Q: The target is a globin domain-containing protein from Marivita, or possibly one domain of it: MLTTPQVELIQNSFTAAVTARDDLVTDFYQTLFLKAPSVRGMFKEDISDQSEKLAAILQLAVQKLGDLEALVGPLHALGAQHVEYGAEPGHYTAVAETLVECLARAVGPDWTEDHAAAWNNAFTFIAQTMLDGADMAAPRQ

The starting antibody Fv, numbered sequentially along each chain, is: VH: DVQLQESGPGLVKPSQSLSLTCTVTGYSITSGSVWNWIRQFPGNELEWMGYIRDSGSTYYNPSLKSRISITRDTSKNQFFLQLNPVTTEDTATYYCARAFSGYFILDYWGQGTLVTVSA VL: DIKMTQSPSLMSASPGEKVTMTCSASSSVFVVYWYQQKPRSSPKPWIYLTSNLASGVPARFSGSGSGTSYSLTISSMEAEDAATYYCQQKSRRLLTFGAGTKLEIK

Structure prediction before any mutation:
């Protein structure tokens, strides 16, 4: 669960990052594929459509961090979609680490350990909720 | 404030059925949560038994799958455990507990009810 | 199935001592949860998503770890911290608890 100060840290640093760079999502995918080449096969050769969807979803999720219940449904649906792509828990860890790295790079010297902790908390909630949605979509065994 | 309360018989004979009720107040069992049964054996070991989701879907510990049933009555805001048949090895304190979807922390627990299985 | 192994099973600490207990998973997990239980009481949520303190948990507690190795740390033991601590993981549709670490005050 995110505290009010953590929500503010995330929202303010997200605004700073997107203001500082217009290529944040491109930097994310480039960094992800360099750090975890094994995940590249889960994405289309042309990632422009996925990049636009990721940017929109991230912006919406950041705006809604003050109301986590409102995010559960959309994140369940997104997680269910990613079952078809073969996403595993370790893939979400790689994504979260890459996003934090890219955000820290974009924010620059103002980035602190408190920012990293707040973003890791948010990404862990997002990932666990998506994994729960994937579990709901899987056939009963 | 969310509250859970277990109820049911404290003594059950071997080969019979164990039936427990969890009554939930302060939160709808159809609203965004996962409703669990957990038991604690006399040696303090905890075992997750299964859950029923806010959607009504059920998921069970494979070690119990042939003996366990979890159901609900949404009009009474209750969910139920049935374990059949039981042996003396099923003697434990039985808890019901909520997990919020997404985090999956068991954040609200009932007080627990001791069930003894004895001839 | 993923087995969660807690160590030690029993430990004691004096007031002010640093306490660390561990939870090992038989294979890699995403996150770990911790619960505190006192005698004749239900377990209480204590740490969620590996490192986040549940509501009302004192700041002297912390959680850390990744993969197969996780820990709960108390920076300075207090008498009220004497309890049994359980770790737990969720993998797909299965929740698994460790056997617990009983922490006593000297």
């Amino acid at each position: 669960m995110l505290t009010t100060p953590q929500v503010e840290l995330i929202q303010n640093s997200f605004t700073a990052a997107v203001t500082a760079r217009d290529d944040l999502v491109t930097d994310f995918y480039q960094t992800l594929f360099l750090k975890a080449p094994s995940v590249r096969g889960m994405f289309k050769e042309d990632i422009s459509d996925q990049s636009e969807k990721l940017a929109a979803i991230l912006q919406l999720a950041v705006q809604k961090l003050g109301d986590l219940e409102a995010l559960v449904g959309p994140l369940h649906a997104l997680g269910a979609q990613h079952v078809e792509y073969g996403a595993e828990p370790g893939h979400y860890t790689a994504v979260a680490e890459t996003l934090v790295e890219c955000l820290a790079r974009a924010v620059g010297p103002d980035w602190t350990e408190d920012h990293a902790a707040a973003w890791n908390n948010a990404f862990t909630f997002i990932a666990q909720t998506m994994l729960d949605g994937a579990d709901m979509a899987a056939p009963r065994q | 404030d969310v509250q859970l309360q277990e109820s049911g018989p404290g003594l059950v004979k071997p080969s019979q059925s164990l039936s427990l009720t969890c009554t939930v107040t302060g939160y709808s069992i159809t609203s965004g949560s996962v409703w669990n049964w957990i038991r604690q054996f006399p040696g303090n070991e905890l075992e997750w038994m299964g859950y029923i989701r806010d959607s009504g879907s059920t998921y069970y510990n494979p070690s119990l799958k042939s003996r366990i049933s979890i159901t609900r009555d949404t009009s009474k805001n209750q969910f139920f455990l049935q374990l059949n048949p039981v042996t003396t090895e099923d003697t434990a304190t039985y808890y019901c507990a909520r997990a919020f979807s997404g985090y999956f922390i068991l954040d609200y627990w009932g007080q627990g009810t001791l069930v003894t299985v004895s001839a | 199935d993923i087995k969660m192994t807690q160590s030690p099973s029993l430990m004691s600490a004096s007031p002010g001592e640093k306490v660390t207990m561990t939870c090992s998973a038989s294979s890699s997990v995403f996150v770990v949860y911790w619960y505190q239980q006192k005698p004749r009481s239900s377990p209480k949520p204590w740490i969620y998503l590996t490192s986040n303190l549940a509501s009302g948990v004192p700041a002297r507690f912390s959680g850390s770890g990744s993969g197969t190795s996780y820990s709960l740390t108390i920076s300075s033991m207090e008498a009220e911290d004497a309890a049994t601590y359980y770790c737990q993981q969720k993998s797909r549709r299965l929740l698994t608890f460790g056997a617990g670490t009983k922490l006593e005050i000297k």

A: The structures and binding effects discussed here are a model's informed guesses, and none has been measured.

Q: In the first round, does VH phenylalanine 104 to methionine enhance affinity over the starting baseline?

A: No, predicted affinity is diminished. Phe104, in CDR-H3, packs against the target's Asp132, while the methionine variant cannot be placed reliably on the target. The rigid ring may provide support that this design misses with a flexible chain.

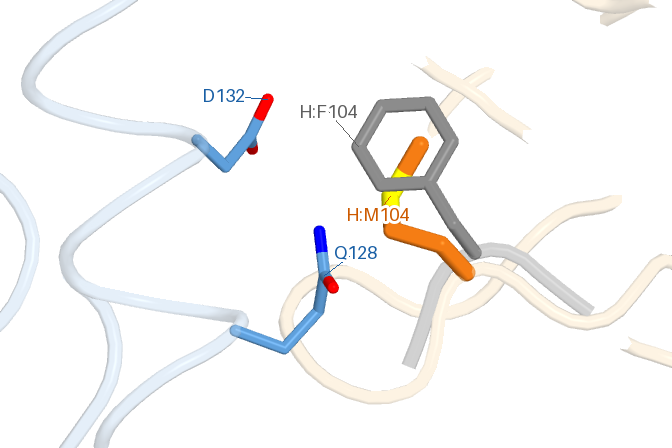
VH phenylalanine 104 to methionine near target Gln128 and Asp132, with the old side chain gray, the new one orange and target residues blue. In every panel, a dashed line is a polar contact in that particular model; the text follows the consensus of the predictions, so the two can differ.

Q: With VH glycine 102 to alanine, does the antibody hold on as well as before?

A: No, it is predicted to hold on less well. Gly102 in CDR-H3 only grazes target Phe125, Gln128 and Thr129, and alanine leaves the binding pose uncertain. There may be too little room against that helix for even a methyl group.

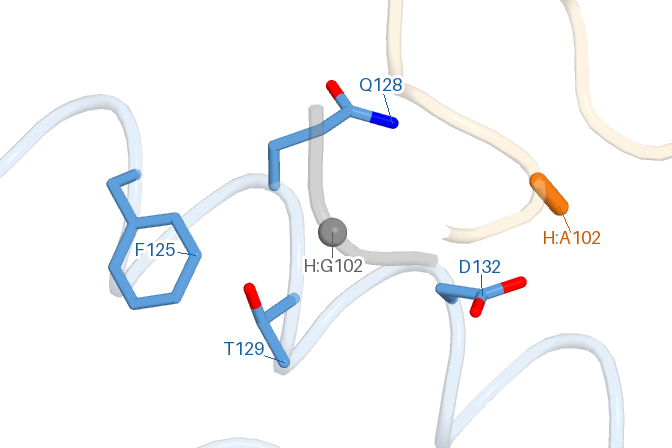
VH glycine 102 to alanine, overlaid on the baseline pose, near target Phe125, Gln128, Thr129 and Asp132.

Q: What would you expect from VH glycine 102 to asparagine?

A: Probably weaker binding. Asparagine could in principle hydrogen-bond to the helix that glycine brushes, but again no dependable pose emerges. Since both a nonpolar and a polar replacement fare worse, the loop likely needs glycine's small size or backbone freedom.

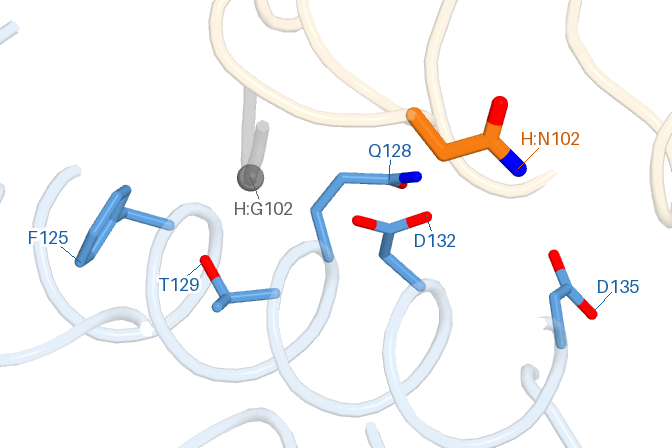
VH glycine 102 to asparagine, overlaid on the baseline pose, near target Phe125, Gln128, Thr129, Asp132 and Asp135.

Q: Is VH valine 34 to isoleucine favourable for binding?

A: Yes, it is predicted to be favourable, and it joins the baseline. Neither residue at this CDR-H1 position makes lasting contact with the target. Elsewhere, VH Phe100 gains packing on target Leu68, and VL Phe30 on target Pro89. The extra carbon may adjust how the loops sit, though the contacts don't show how.

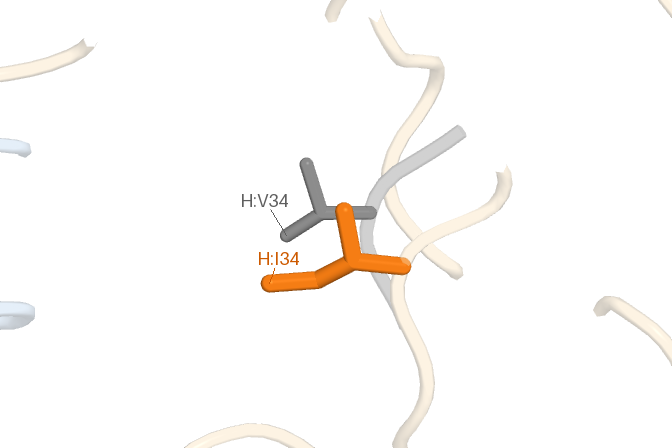
VH valine 34 to isoleucine, with no target residue close enough to be drawn.

Q: Does VH tyrosine 103 to leucine bring about stronger binding?

A: No, predicted binding weakens greatly. Tyr103 in CDR-H3 packs against target Met1, Leu68 and Phe125, a hydrophobic cluster that joins the N-terminus with two helices. The leucine variant has no convincing pose. Leucine is hydrophobic too, but probably lacks the reach and flat face needed to span that cluster.

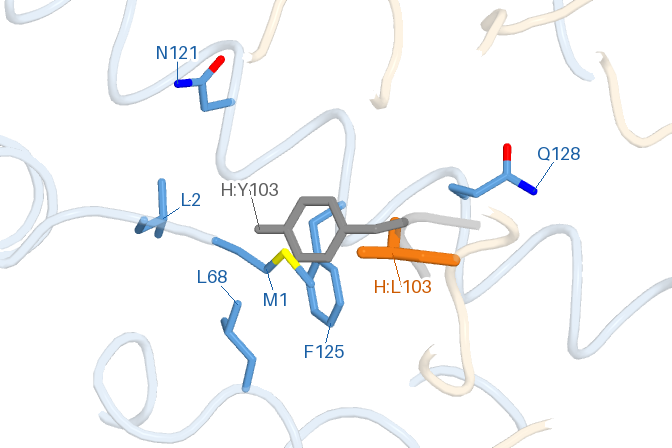
VH tyrosine 103 to leucine near target Met1, Leu2, Leu68, Asn121, Phe125 and Gln128.

Q: Does VH glycine 32 to valine enhance affinity over the baseline?

A: Yes, predicted affinity is enhanced, and valine is kept alongside Ile34. Gly32 in CDR-H1 has no consistent target contact, whereas valine packs against target Glu69 and Val72. VH Tyr103 also gains a hydrogen bond to the backbone of target Leu2. A small branched side chain seems to fill unused space beside the helix.

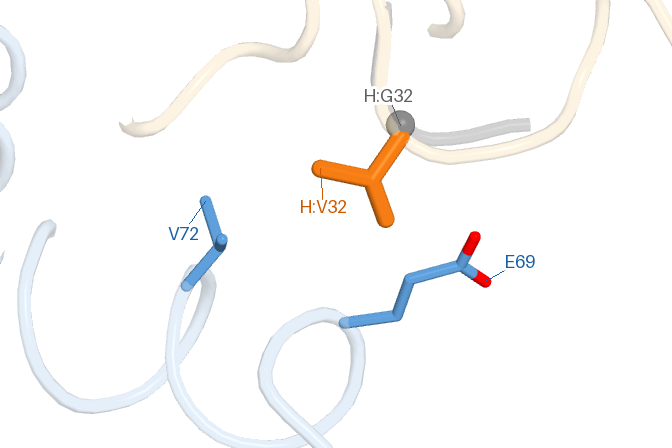
VH glycine 32 to valine near target Glu69 and Val72.

Q: On this baseline, does VH phenylalanine 104 to methionine hold onto the target as well as before?

A: Yes, about as well in the prediction, so Phe104 stays. Both side chains pack against target Gln128 and Asp132. The same substitution was harmful in the starting design, which suggests that Val32 and Ile34 make the interface less reliant on this ring. A substitution's effect can depend on the rest of the design.

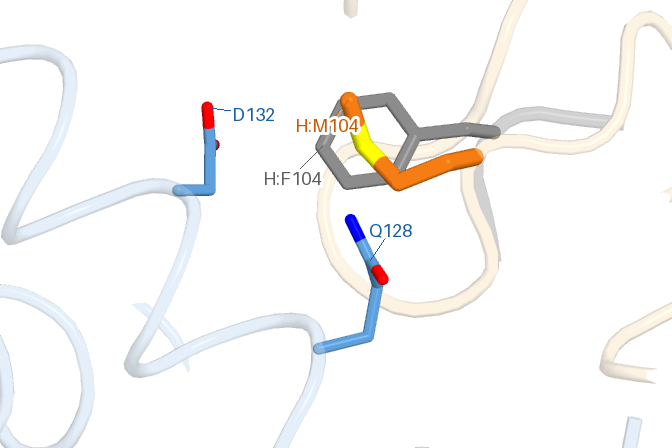
VH phenylalanine 104 to methionine near target Gln128 and Asp132.

Q: What should VL tyrosine 48 to arginine do to binding strength?

A: Probably weaken it. Tyr48 is a framework residue, yet it packs on target Met1 and hydrogen-bonds to both the Met1 backbone and target Asn121. Arginine only brushes Met1, and VH Phe104 loses its packing on target Gln128. A flexible cation seems poorly suited here, perhaps partly because the target's N-terminus can also be positively charged.

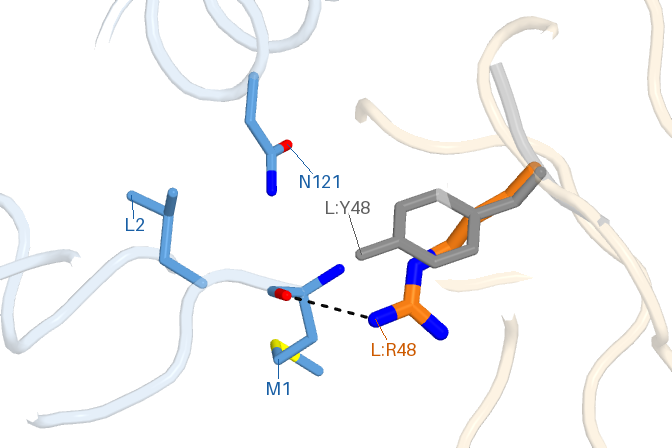
VL tyrosine 48 to arginine near target Met1, Leu2 and Asn121.

Q: Is VH phenylalanine 100 to glutamate a favourable change?

A: No, it is predicted to be highly unfavourable. Phe100 in CDR-H3 rests on target Leu68, Glu69 and Phe125, and with glutamate the model finds no trustworthy pose. Losing the ring presumably uncovers hydrophobic surface, and a negative charge beside Glu69 may add repulsion.

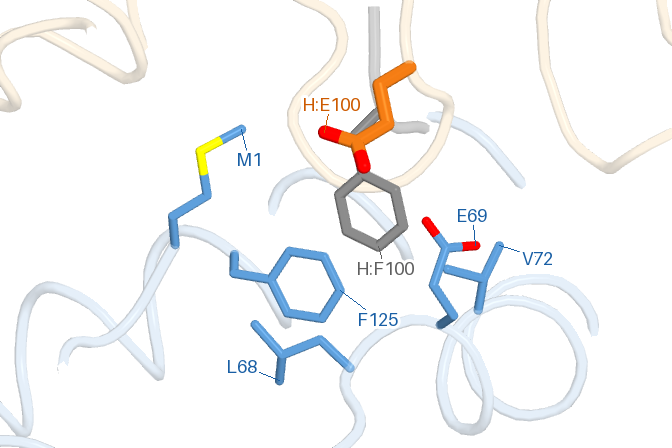
VH phenylalanine 100 to glutamate near target Met1, Leu68, Glu69, Val72 and Phe125.

Q: With Val32 and Ile34 both present, does VH tyrosine 103 to leucine give stronger binding?

A: No, modelled binding weakens, though less drastically than before. Leucine still packs on target Met1 and Phe125, but gives up tyrosine's contact with Leu68 and its hydrogen bonds to the Leu2 backbone and Asn121. VL Tyr48 also loses its bond to target Asn121. Both tyrosine's reach and its hydroxyl appear to matter.

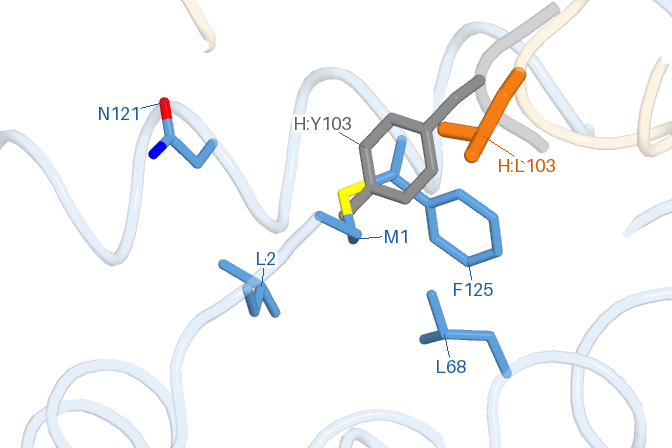
VH tyrosine 103 to leucine near target Met1, Leu2, Leu68, Asn121 and Phe125.

Q: Does the VL valine 31 to tyrosine variant show enhanced affinity?

A: No, computed affinity is diminished. Val31 in CDR-L1 lightly touches target Thr124 and Gln128. Tyrosine packs on Gln128, and VL Arg92 gains packing and a salt bridge with target Asp135. However, neighbouring VL Phe30 loses its packing on target Thr124, Ala127 and Gln128. The new ring seems to displace a more useful one.

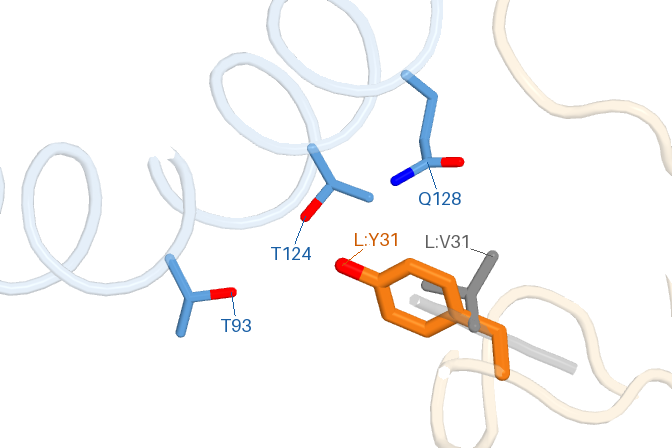
VL valine 31 to tyrosine near target Thr93, Thr124 and Gln128.

Q: Does VH phenylalanine 100 to isoleucine keep the same hold on the target?

A: No, the predicted hold is far weaker. Where phenylalanine meets target Leu68, Glu69 and Phe125, isoleucine keeps no stable contact, and VL Tyr48 loses its hydrogen bond to target Asn121. Hydrophobicity alone is apparently not enough, and the shorter, branched side chain probably cannot cover the same surface.

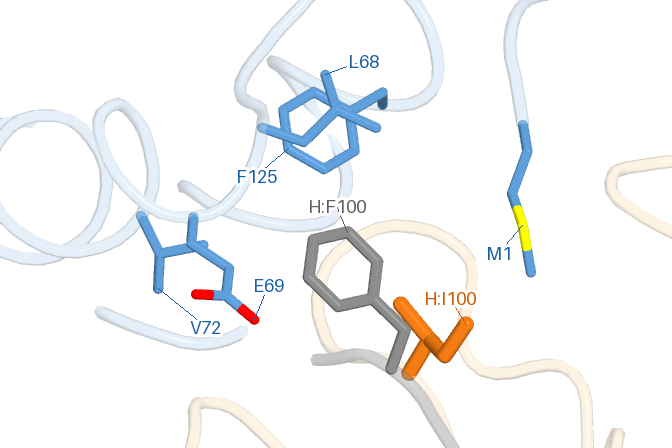
VH phenylalanine 100 to isoleucine near target Met1, Leu68, Glu69, Val72 and Phe125.

Q: What effect on binding do you expect from VH tyrosine 103 to tryptophan?

A: It probably weakens it. Tryptophan keeps the packing on target Met1, Leu68 and Phe125, but merely packs on Asn121, losing tyrosine's hydrogen bonds to that residue and the Leu2 backbone. VH Phe100 also loses contact with target Phe125, and VL Tyr48 its bond to target Asn121. Like leucine, tryptophan lacks the hydroxyl, and its bulk may crowd its neighbours.

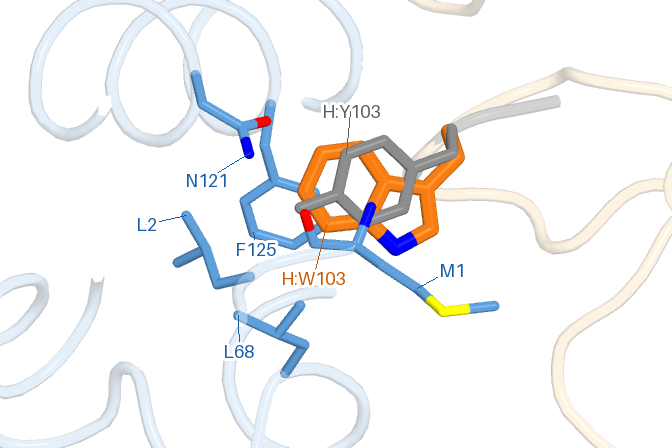
VH tyrosine 103 to tryptophan near target Met1, Leu2, Leu68, Asn121 and Phe125.

Q: Is VH tyrosine 59 to aspartate favourable?

A: Yes, the prediction is favourable, and Asp59 enters the baseline. Tyr59 in CDR-H2 makes only glancing contact with target Met136 and Arg140. Aspartate forms a salt bridge with Arg140, near the target's C-terminus. The gain likely comes from exchanging an underused ring for a complementary charge.

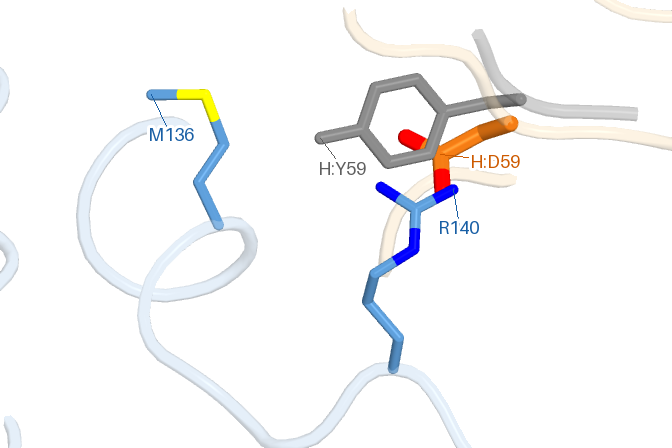
VH tyrosine 59 to aspartate near target Met136 and Arg140.

Q: Does stronger binding result from VH arginine 53 to lysine?

A: No, binding is predicted to weaken sharply. Arg53 in CDR-H2 forms a salt bridge with target Asp132 and packs on Met136, while lysine scarcely reaches either. VH Tyr103 loses its bond to the target's Leu2 backbone, and VL Leu49 its packing on target Gln128. New packing by VH Asp107 on target Met1 and VL Arg92 on target Asp135 does not compensate. The charge is unchanged, so arginine's length and flat guanidinium group probably matter.

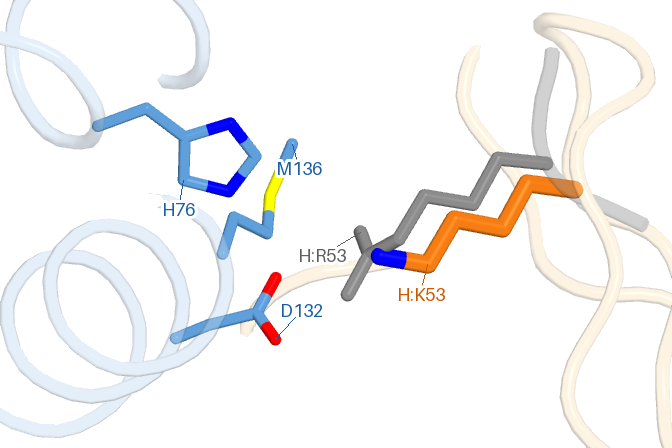
VH arginine 53 to lysine near target His76, Asp132 and Met136.

Q: Does VH phenylalanine 100 to arginine enhance affinity?

A: No, predicted affinity is greatly diminished. Phenylalanine packs on target Leu68 and Glu69. Arginine instead packs on target Met1 and forms a salt bridge with Glu69, while VH Ser101 gains contact with target Val72. But VH Tyr27 loses its hydrogen bond to Glu69, and VH Tyr103 loses both its Leu68 packing and its bond to the Leu2 backbone. As with glutamate and isoleucine, the ring's fit appears hard to replace.

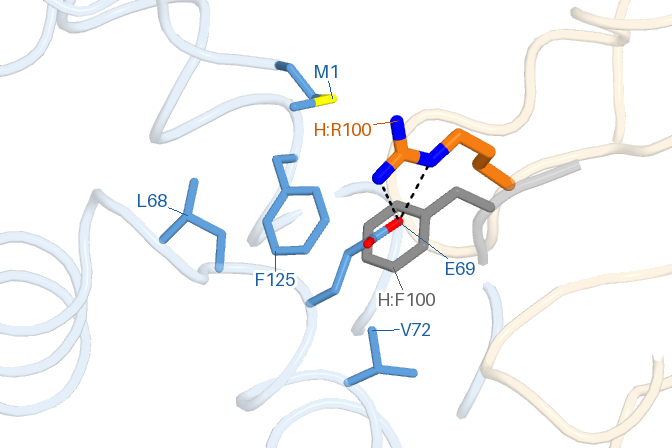
VH phenylalanine 100 to arginine near target Met1, Leu68, Glu69, Val72 and Phe125.

Q: Which design is best overall?

A: The one combining VH valine 34 to isoleucine, glycine 32 to valine and tyrosine 59 to aspartate. It is predicted to bind far better than the start, with moderate confidence in the modelled interface.

Its sequence is: VH: DVQLQESGPGLVKPSQSLSLTCTVTGYSITSVSIWNWIRQFPGNELEWMGYIRDSGSTDYNPSLKSRISITRDTSKNQFFLQLNPVTTEDTATYYCARAFSGYFILDYWGQGTLVTVSA VL: DIKMTQSPSLMSASPGEKVTMTCSASSSVFVVYWYQQKPRSSPKPWIYLTSNLASGVPARFSGSGSGTSYSLTISSMEAEDAATYYCQQKSRRLLTFGAGTKLEIK

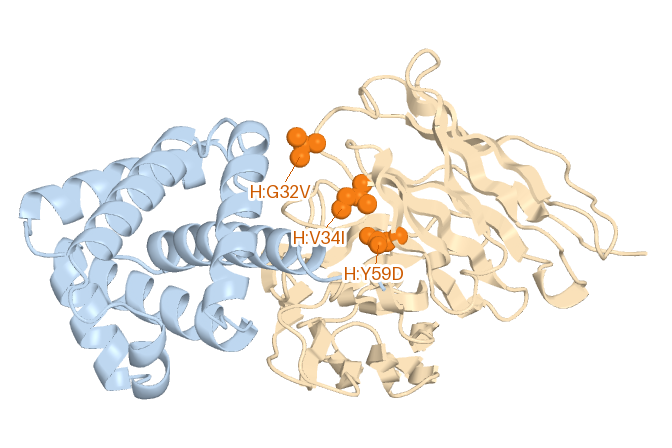
The final complex, with the target pale blue, the antibody pale orange and side chains that differ from the start as orange spheres.

Q: What does this target want from a binder?

A: Around the target's Met1, Leu68, Phe125 and Asn121, the predictions favour particular aromatics: phenylalanine at VH 100, and tyrosines at VH 103 and VL 48, whose hydroxyls can hydrogen-bond. VL Phe30 covers the helix from target Thr124 to Leu131. In VH, valine at 32 suits target Glu69 and Val72, isoleucine at 34 seems to help indirectly, and 104 tolerates methionine with those two in place.

Toward the target's C-terminus, they favour matched charges, with VH Arg53 facing Asp132 and VH Asp59 facing Arg140. In the final model, VL Lys90 also pairs with target Asp132, and VL Arg92 and Arg93 hydrogen-bond around target Asp135, though none of these is varied.

The predictions argue against adding a side chain at VH 102, placing a bulky ring beside VL Phe30, or swapping VH Arg53 for lysine. They also disfavour giving up a well-fitted aromatic, even for a new salt bridge.